Interviewer: The target is a predicted lactate-responsive regulator of the LysR family from an unclassified Psychrobacter, possibly just one domain of it. The binder is a 65-residue minibinder.

Target sequence: MIEEGFDLAIRTAELEDSSLIARRLIDSQWVICATPDYLERHGTPQTPEQLRSHECLVYKFDHTANGIWPLYIDGTEQLLPVQGRFHSNHLNAIKQATLSDLGIAFLPQALVYEEMQQNTLIQILQRFTRKKMGMYAVYPKARQPDQKLKLLVAHLRESLHQKQAYYC

Starting design: MKKLIIEISEEVLNSPSGPKAQEVIKSKEFLKKVGLDKVRILFIGTDPAGEEKEGYMTLEWVDEN

A model of the two together, with the target as the first chain:
């Protein structure tokens, strides 16, 4: 895959392939959020179980995927089923639906960081989404002597760390 | 004089990979400085249900005619 015309891959998990090198760039996370107006009208859930009484806006790649949010509960990741009438494979569509008071979403922090700083979106259930995920640059071992590639990876790592608050 | 051509697939733009692609775009002058005239990046995004989807981005500095 990477050897088929790509210099570098970026992903949130290491590949289990001994022919690849993985370099950690930064930690990232997803957040559960909603608008203040939505929460005033519908209440603020204090537990994951209370999400069942709320509209959950579901991001998914595939129409066959169920609404499932991986939440950190009692020290382990649990796959919480969620429901709602709005589903999309377009992450920005979920963000815009959230901003329109349509429900609660689970979104990458980097996508909504500015809205959280401006209080147009409020993070909720924070202690249940605190699992940090590594973001990795991945390239073939054969490219390890490639100094230009290694300089790019180092530059991306430094650049991302200057924006650490956006991701985690 | 060179111009920058950027190609980004919709899978990157519509996914959690979008902010990551922006950081690569911000590195465009660094790419030029170190002599990486063309870079092709695969982004592997994962939705909350664990499904993966691939997207790509190409940045290329080309001569302007």
């Amino acid at each position: 895959m990477i050897e088929e015309g790509f210099d570098l891959a970026i992903r949130t998990a290491e590949l289990e392939d001994s022919s690849l090198i993985a370099r950690r760039l930064i930690d990232s996370q997803w957040v559960i959020c909603a608008t203040p107006d939505y929460l005033e009208r519908h209440g603020t859930p204090q537990t994951p179980e209370q999400l069942r009484s709320h509209e959950c806006l579901v991001y998914k790649f595939d129409h066959t995927a169920n609404g499932i949010w991986p939440l950190y509960i009692d020290g382990t990741e649990q796959l919480l089923p969620v429901q709602g009438r709005f589903h999309s494979n377009h992450l920005n569509a979920i963000k815009q639906a959230t901003l329109s008071d349509l429900g609660i979403a689970f979104l990458p922090q980097a996508l909504v960081y500015e809205e959280m700083q401006q209080n147009t979106l409020i993070q909720i259930l924070q202690r249940f989404t605190r699992k940090k995920m590594g973001m990795y640059a991945v390239y073939p071992k054969a490219r390890q002597p490639d100094q230009k590639l290694k300089l790019l990876v180092a530059h991306l790592r430094e650049s991302l760390h200057q924006k650490q608050a956006y991701y985690c | 004089m060179k111009k920058l051509i950027i190609e980004i697939s919709e899978e990157v733009l519509n996914s959690p990979s979008g902010p990551k692609a922006q950081e690569v775009i911000k590195s465009k002058e660094f790419l030029k400085k170190v002599g990486l005239d063309k870079v092709r990046i695969l982004f592997i995004g994962t939705d909350p249900a664990g499904e993966e989807k691939e997207g790509y981005m190409t940045l290329e500095w080309v001569d302007e005619n």

How does this design sit?

Designer: Every structure and binding change here is computed by a model, not measured. The binder's second strand pairs with the target's backbone from D7 to I10. Its second helix lies against the target helix bearing L152, H155 and L156, and its loop prolines P16 and P48 meet the target's W30 and Y59.

Interviewer: The starting design is the first incumbent, our running best. What happens with F30→D, K38→A and I44→T?

Designer: F30 rests on the target's L151 and H155, K38 grazes its D7, and I44 pairs with its I10 while leaning on R11. The combination is predicted to be severely damaging. D30 retains only H155, whereas T44 keeps the old contacts. Replacing an aromatic ring with a charge beside a leucine may be costly, but none of the mutations is tested alone.

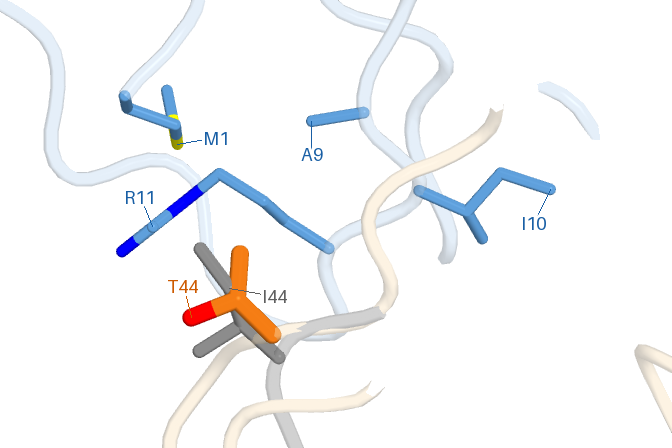
Binder mutation I44→T near target A9, I10 and R11, with the old side chain gray, the new one orange and target residues blue. Throughout, dashed lines are the polar contacts of just the one model drawn; the text follows the consensus of the predictions, so the two can differ.

Interviewer: What about L13→I with I44→L?

Designer: L13, in the first helix, brushes target N92, and I44 sits on the pairing strand by target I10 and R11. This is expected to be a much weaker binder. Both replacements keep those contacts, though binder D47 and P48 lose some packing. Isoleucine's branched shape suits strands and leucine's suits helices, so both swaps may strain the binder. The contacts alone don't explain so large a drop.

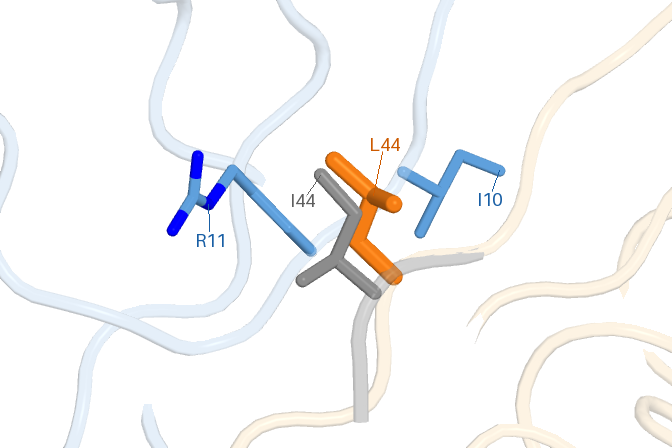
I44→L beside target I10 and R11.

Interviewer: How do E23→A, A49→V and E52→D fare?

Designer: E23 touches target L160 and forms a salt bridge with K163. A49 skims target I68, and E52 forms a salt bridge with target R11. The set is predicted to be very harmful. Both bridges disappear, V49 presses on target Y59 and F106, and the binder shifts. The new packing probably cannot make up for the lost anchors.

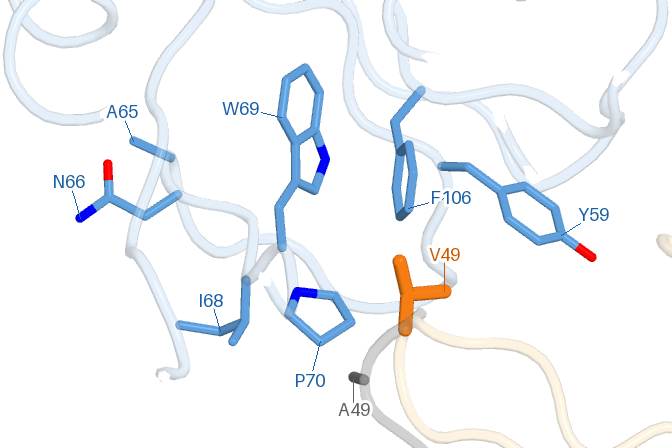
A49→V among target Y59, I68, P70 and F106.

Interviewer: And S17→D with R40→N?

Designer: S17 has no lasting target contact. R40 lies over the target's G5 and F6, hydrogen-bonding to G5 and, through its backbone, to D7. The pair is predicted to be tolerated, with no gain. N40 gives up G5 but keeps F6 and extends the backbone pairing to target L8, suggesting that the backbone matters more here than the arginine.

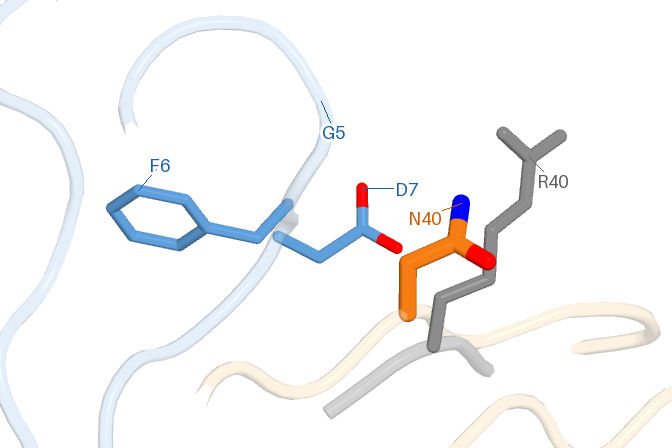
R40→N beside target G5, F6 and D7.

Interviewer: Take R40→H, L42→G and E52→F.

Designer: R40 covers target G5 and F6, L42 packs against target F6 and A9, and E52 pairs with target R11. The result is a poorer predicted binder. H40 keeps most contacts, and F52 moves to target F61 while binder E51 takes over the bridge. G42 keeps its backbone bonds but loses its packing. Glycine also favors strands poorly, making it a plausible culprit.

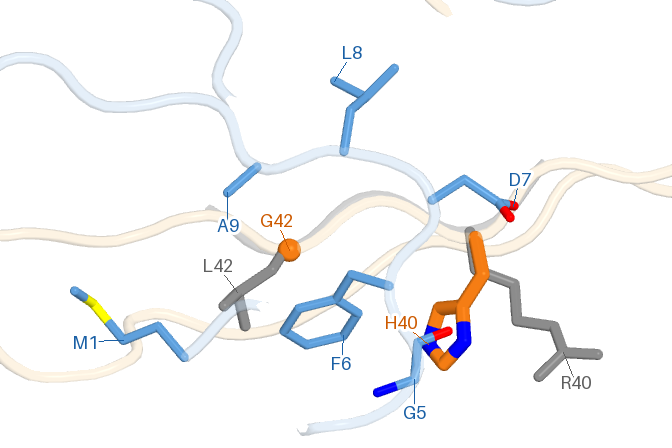
R40→H and L42→G along target G5 to A9.

Interviewer: What comes of K26→L and D47→S?

Designer: K26 sits near the like charge of target K163. D47 touches target Y59, K60 and F61 and hydrogen-bonds to the F61 backbone. Together the mutations are predicted to be damaging. L26 removes the repulsion but finds no steady partner, and S47 loses K60 and the hydrogen bond. That loss, and others at binder N14, K20 and E23, may outweigh the relief.

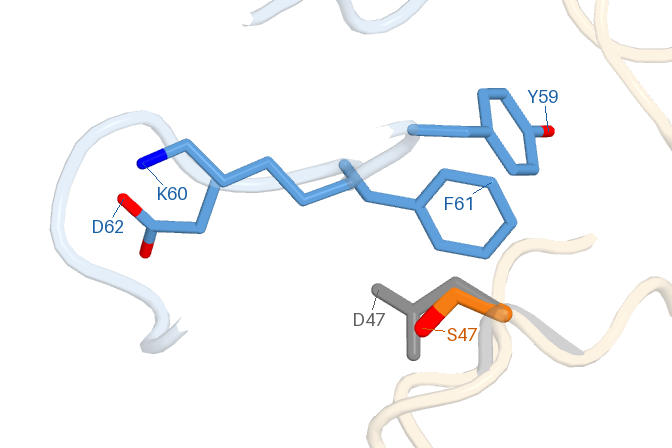
D47→S next to target Y59, K60 and F61.

Interviewer: Suppose the mutations are S15→A, E51→P and E52→L?

Designer: S15 lightly touches target Y59, F61 and L91. On the third strand, E51 rests on target F61 near the like-charged D62, and E52 bridges to target R11. This is a far poorer predicted binder. No reliable bound arrangement emerges, so there are no new contacts to read. Proline may disrupt the strand, and leucine cannot form the bridge.

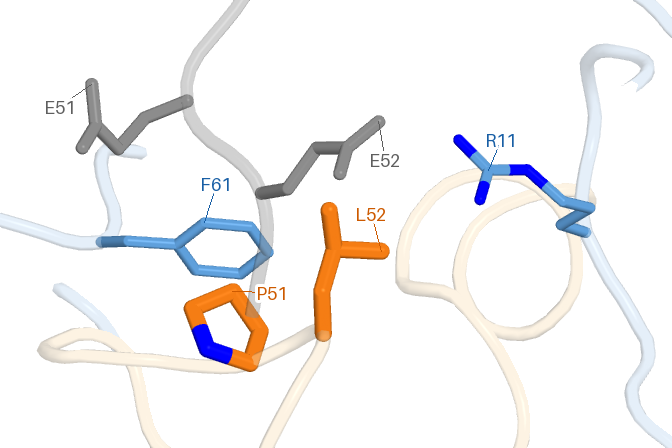
E51→P and E52→L near target R11 and F61, with the variant laid onto the earlier design's pose.

Interviewer: How about K20→V, V34→E and Y56→F?

Designer: K20 lies against target I10 and M135, V34 grazes target K148 and L151, and Y56 packs on target F6. These mutations are predicted to be advantageous, and all three carry forward in the new incumbent. Each keeps its partners, while binder N14 gains a hydrogen bond to target N92. Valine may suit the greasy patch better than a charged lysine, though the credit can't be divided.

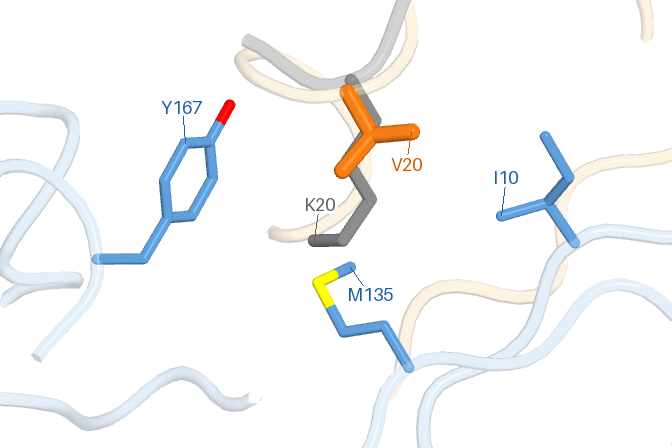
K20→V by target I10, M135 and Y167.

Interviewer: What do L13→N, E23→L and L36→I do?

Designer: L13's backbone now bonds to target N92. E23 engages target S159, L160 and K163, and L36 touches target K148 and L152. Predicted binding is about unchanged, so the incumbent stays. N13 loses its contact and I36 loses L152. L23 gives up the salt bridge but packs along target L156, S159 and L160. Unlike the earlier alanine, it may be large enough to compensate.

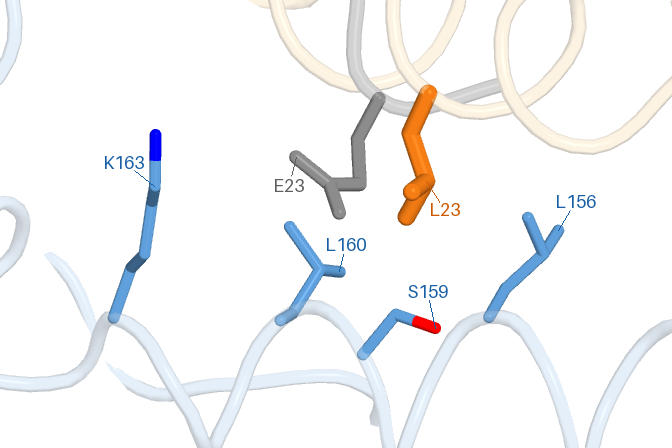
E23→L facing target L156, S159, L160 and K163.

Interviewer: And P16→I with A49→S?

Designer: P16 nestles against target W30, Y59 and L91, while A49 just reaches target I68. The pair is predicted to be harmless, though no improvement. I16 keeps W30 and trades the others for target T12 and P108, and S49 stays peripheral. Position 16 seems to accept another nonpolar shape.

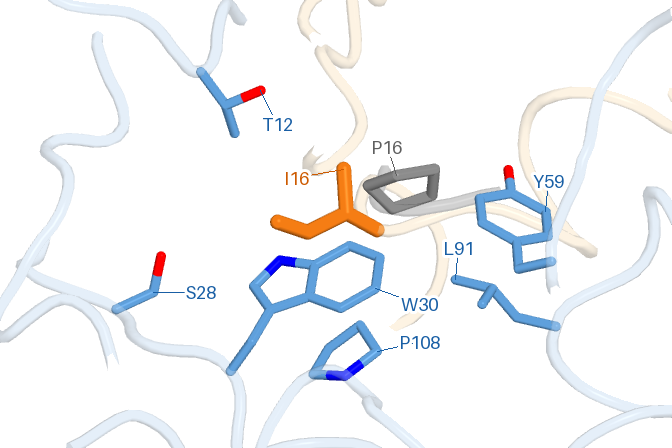
P16→I among target T12, W30, Y59, L91 and P108.

Interviewer: What happens with F43→L, D47→Y and P48→Y?

Designer: In this incumbent, F43 touches target I10, D47 touches target Y59, and P48 meets target W30 and F106. The variant is expected to be a weaker binder. L43 keeps I10, and the tyrosines add contacts, including hydrogen bonds to target Y59 and W69. However, binder F30 and L31 both lose target L152. Bulk at one end may unseat the helix elsewhere.

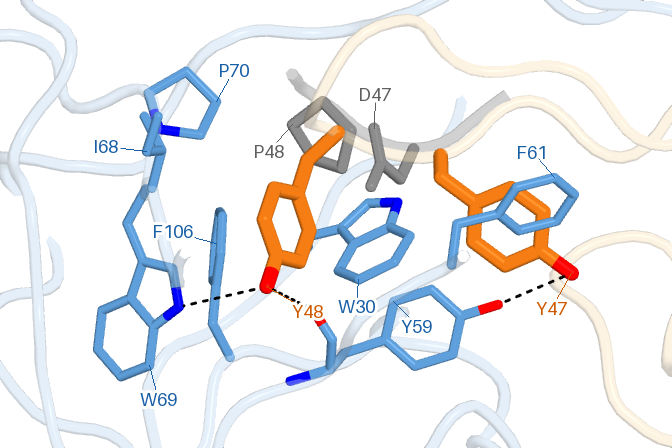
D47→Y and P48→Y near target W30, Y59, W69 and F106.

Interviewer: Where do E10→H and S27→N lead?

Designer: E10 brushes target H90, and S27 hydrogen-bonds to target H155. The mutations are predicted to be tolerated, leaving the incumbent in place. H10 remains marginal, while N27 packs on H155 and bonds to both it and target S159. Extra hydrogen bonds may buy little when they replace bonds to water.

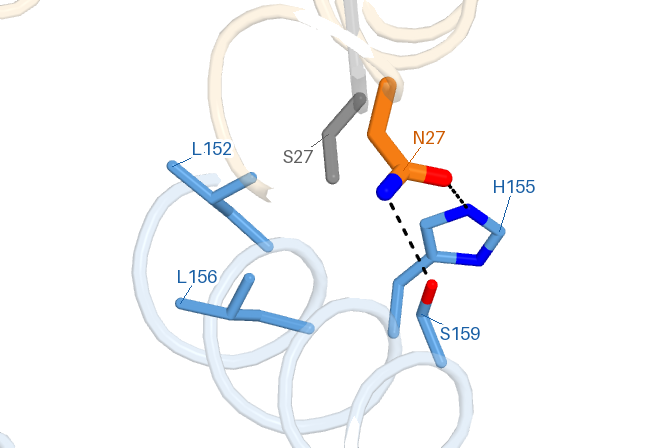
S27→N near target H155 and S159.

Interviewer: What about G35→T with F43→L?

Designer: G35's backbone bonds to target K148, and F43 rests on target I10. The effect on predicted binding is neutral, and neither is kept. T35 adds a side-chain bond to K148, and L43 preserves the packing. Leucine seems adequate at 43, which points to the tyrosines as the likelier problem in its earlier trial.

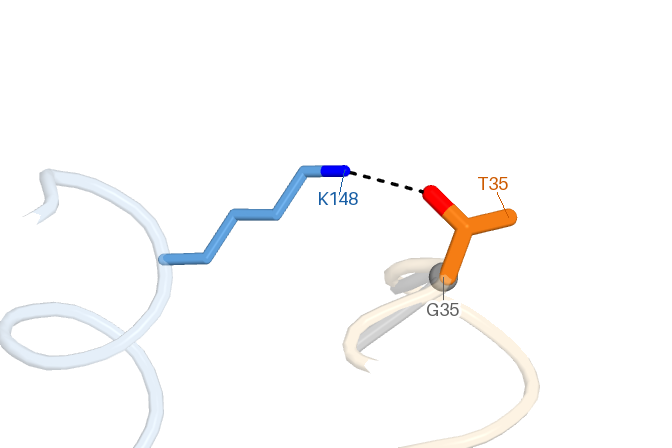
G35→T beside target K148.

Interviewer: How do D47→E and E52→D turn out?

Designer: D47 lies against target Y59, and E52 holds the salt bridge to target R11. The pair is predicted to be harmful. E47 still touches Y59, but D52 has no lasting contact. Aspartate has the same charge with less reach, apparently too little for R11, although position 47 may share the blame.

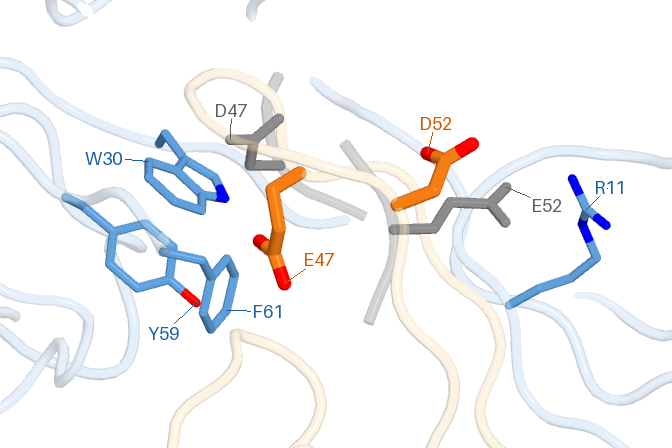
D47→E and E52→D with target R11, W30, Y59 and F61.

Interviewer: Consider R40→L and I41→S.

Designer: R40 covers target G5 and F6 and now also forms a salt bridge with D7. I41 packs on target L8. This is expected to be a far weaker binder. L40 keeps F6 and the backbone bonds but loses G5 and the bridge. S41 hardly reaches L8, and binder F30 and L36 lose target L152. Since asparagine is tolerated at 40, the loss of hydrophobic bulk at 41 is the stronger suspect.

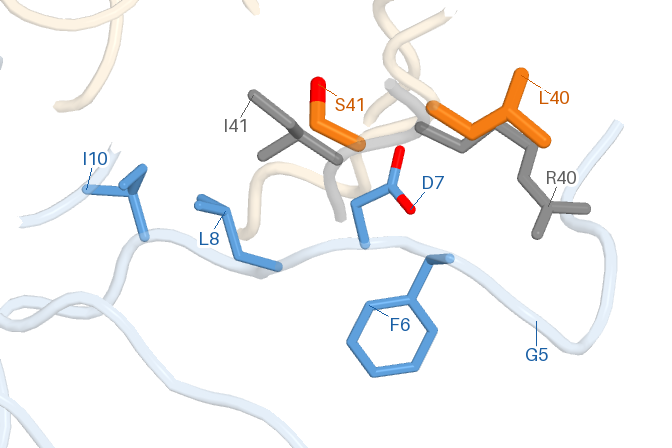
R40→L and I41→S along target G5 to L8 and I10.

Interviewer: And P19→N with L31→H?

Designer: Both sit in the second helix, P19 against target A110 and Y167, and L31 against target L152. The variant is a poorer predicted binder. N19 loses A110, while H31 still meets L152. Both put polar groups on nonpolar surfaces, which probably costs the shedding of water without offering a hydrogen-bond partner.

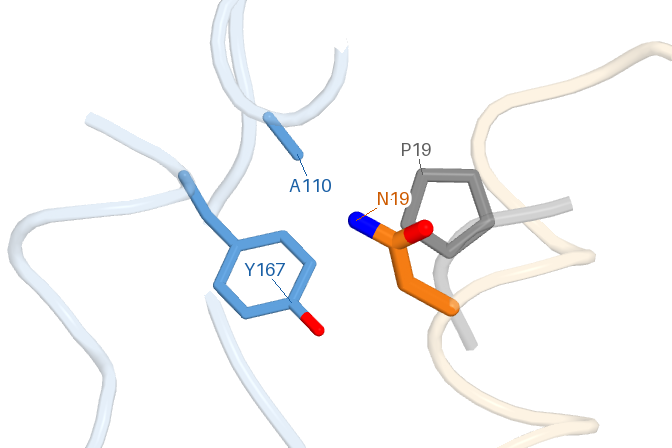
P19→N by target A110 and Y167.

Interviewer: What comes of Q22→E and K28→Y?

Designer: Neither of these second-helix residues has a steady target contact. The mutations are predicted to be helpful, and both join the incumbent. E22 still makes no lasting contact, and Y28 only grazes target L152. Nearby, binder V20 gains packing on target Y167, E23 on K163 and S27 on H155, while some other contacts fade. The helix may settle better, but the direct contacts don't explain the gain.

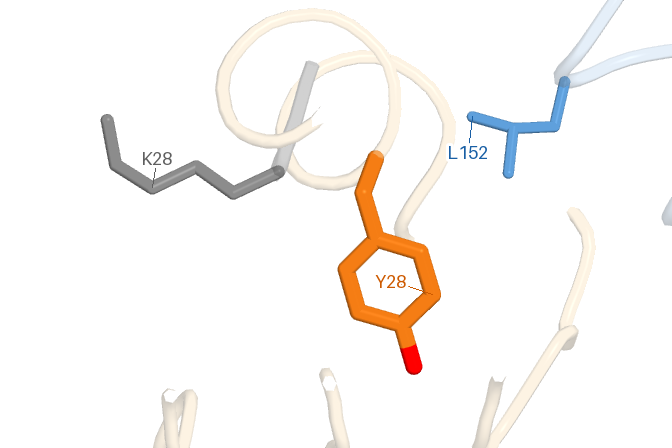
K28→Y near target L152.

Interviewer: How about F30→R and R40→K?

Designer: F30 now touches only target H155, while R40 engages target G5 through L8. The pair is predicted to be harmless but brings no advance. R30 keeps H155, perhaps because its long side chain can stand in for the ring. K40 loses G5, the L8 pairing and the salt bridge but keeps F6 and its backbone bonds to D7, again suggesting that arginine is dispensable.

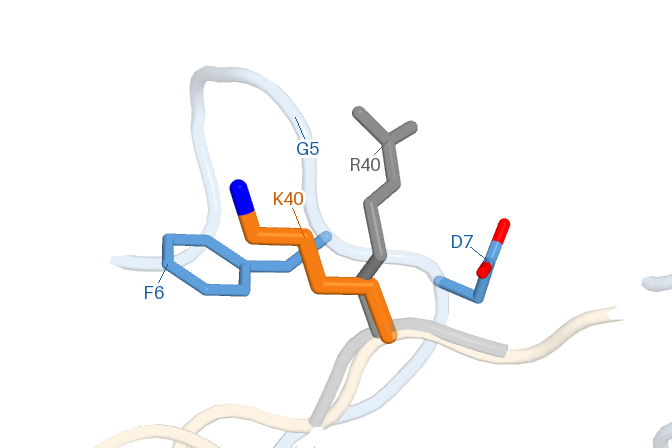
R40→K beside target G5, F6 and D7.

Interviewer: Which design comes out best overall?

Designer: The one carrying K20→V, Q22→E, K28→Y, V34→E and Y56→F. It is a better predicted binder than the start, with a confidently modelled interface.

Final design: MKKLIIEISEEVLNSPSGPVAEEVIKSYEFLKKEGLDKVRILFIGTDPAGEEKEGFMTLEWVDEN

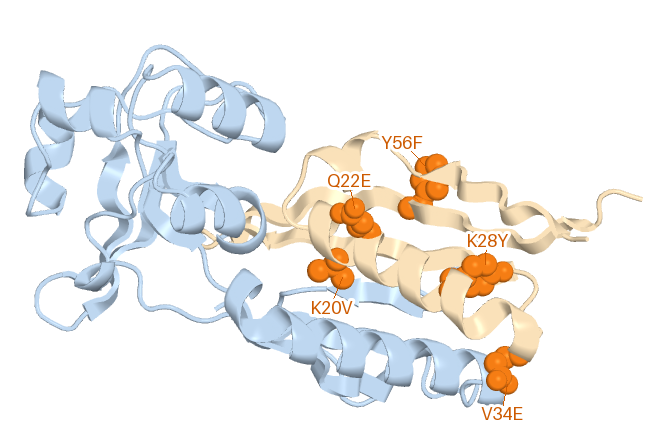
The whole final complex, with the target pale blue, the binder pale orange and side chains that differ from the start as orange spheres.

Interviewer: So what does this target want from a binder?

Designer: The predictions favor a strand paired along target D7 to T12, with hydrophobic side chains at binder 41 to 43 covering target F6, L8, A9 and I10. They favor keeping isoleucine at 44, while 40 is more forgiving. Elsewhere on the binder, they favor nonpolar residues at 16, 19, 20 and 31, facing target W30, A110, M135 and L152 respectively. Position 23 seems to need a sizeable side chain, and 27 a hydrogen-bond partner for target H155. Every variant that replaces D47, or the E52 that reaches target R11, is a poorer predicted binder, though always with other mutations present. The predictions argue against stripping side chains from the pairing strand, putting proline in the third strand, placing polar groups on greasy patches, or crowding 47 and 48 with aromatics merely to add contacts.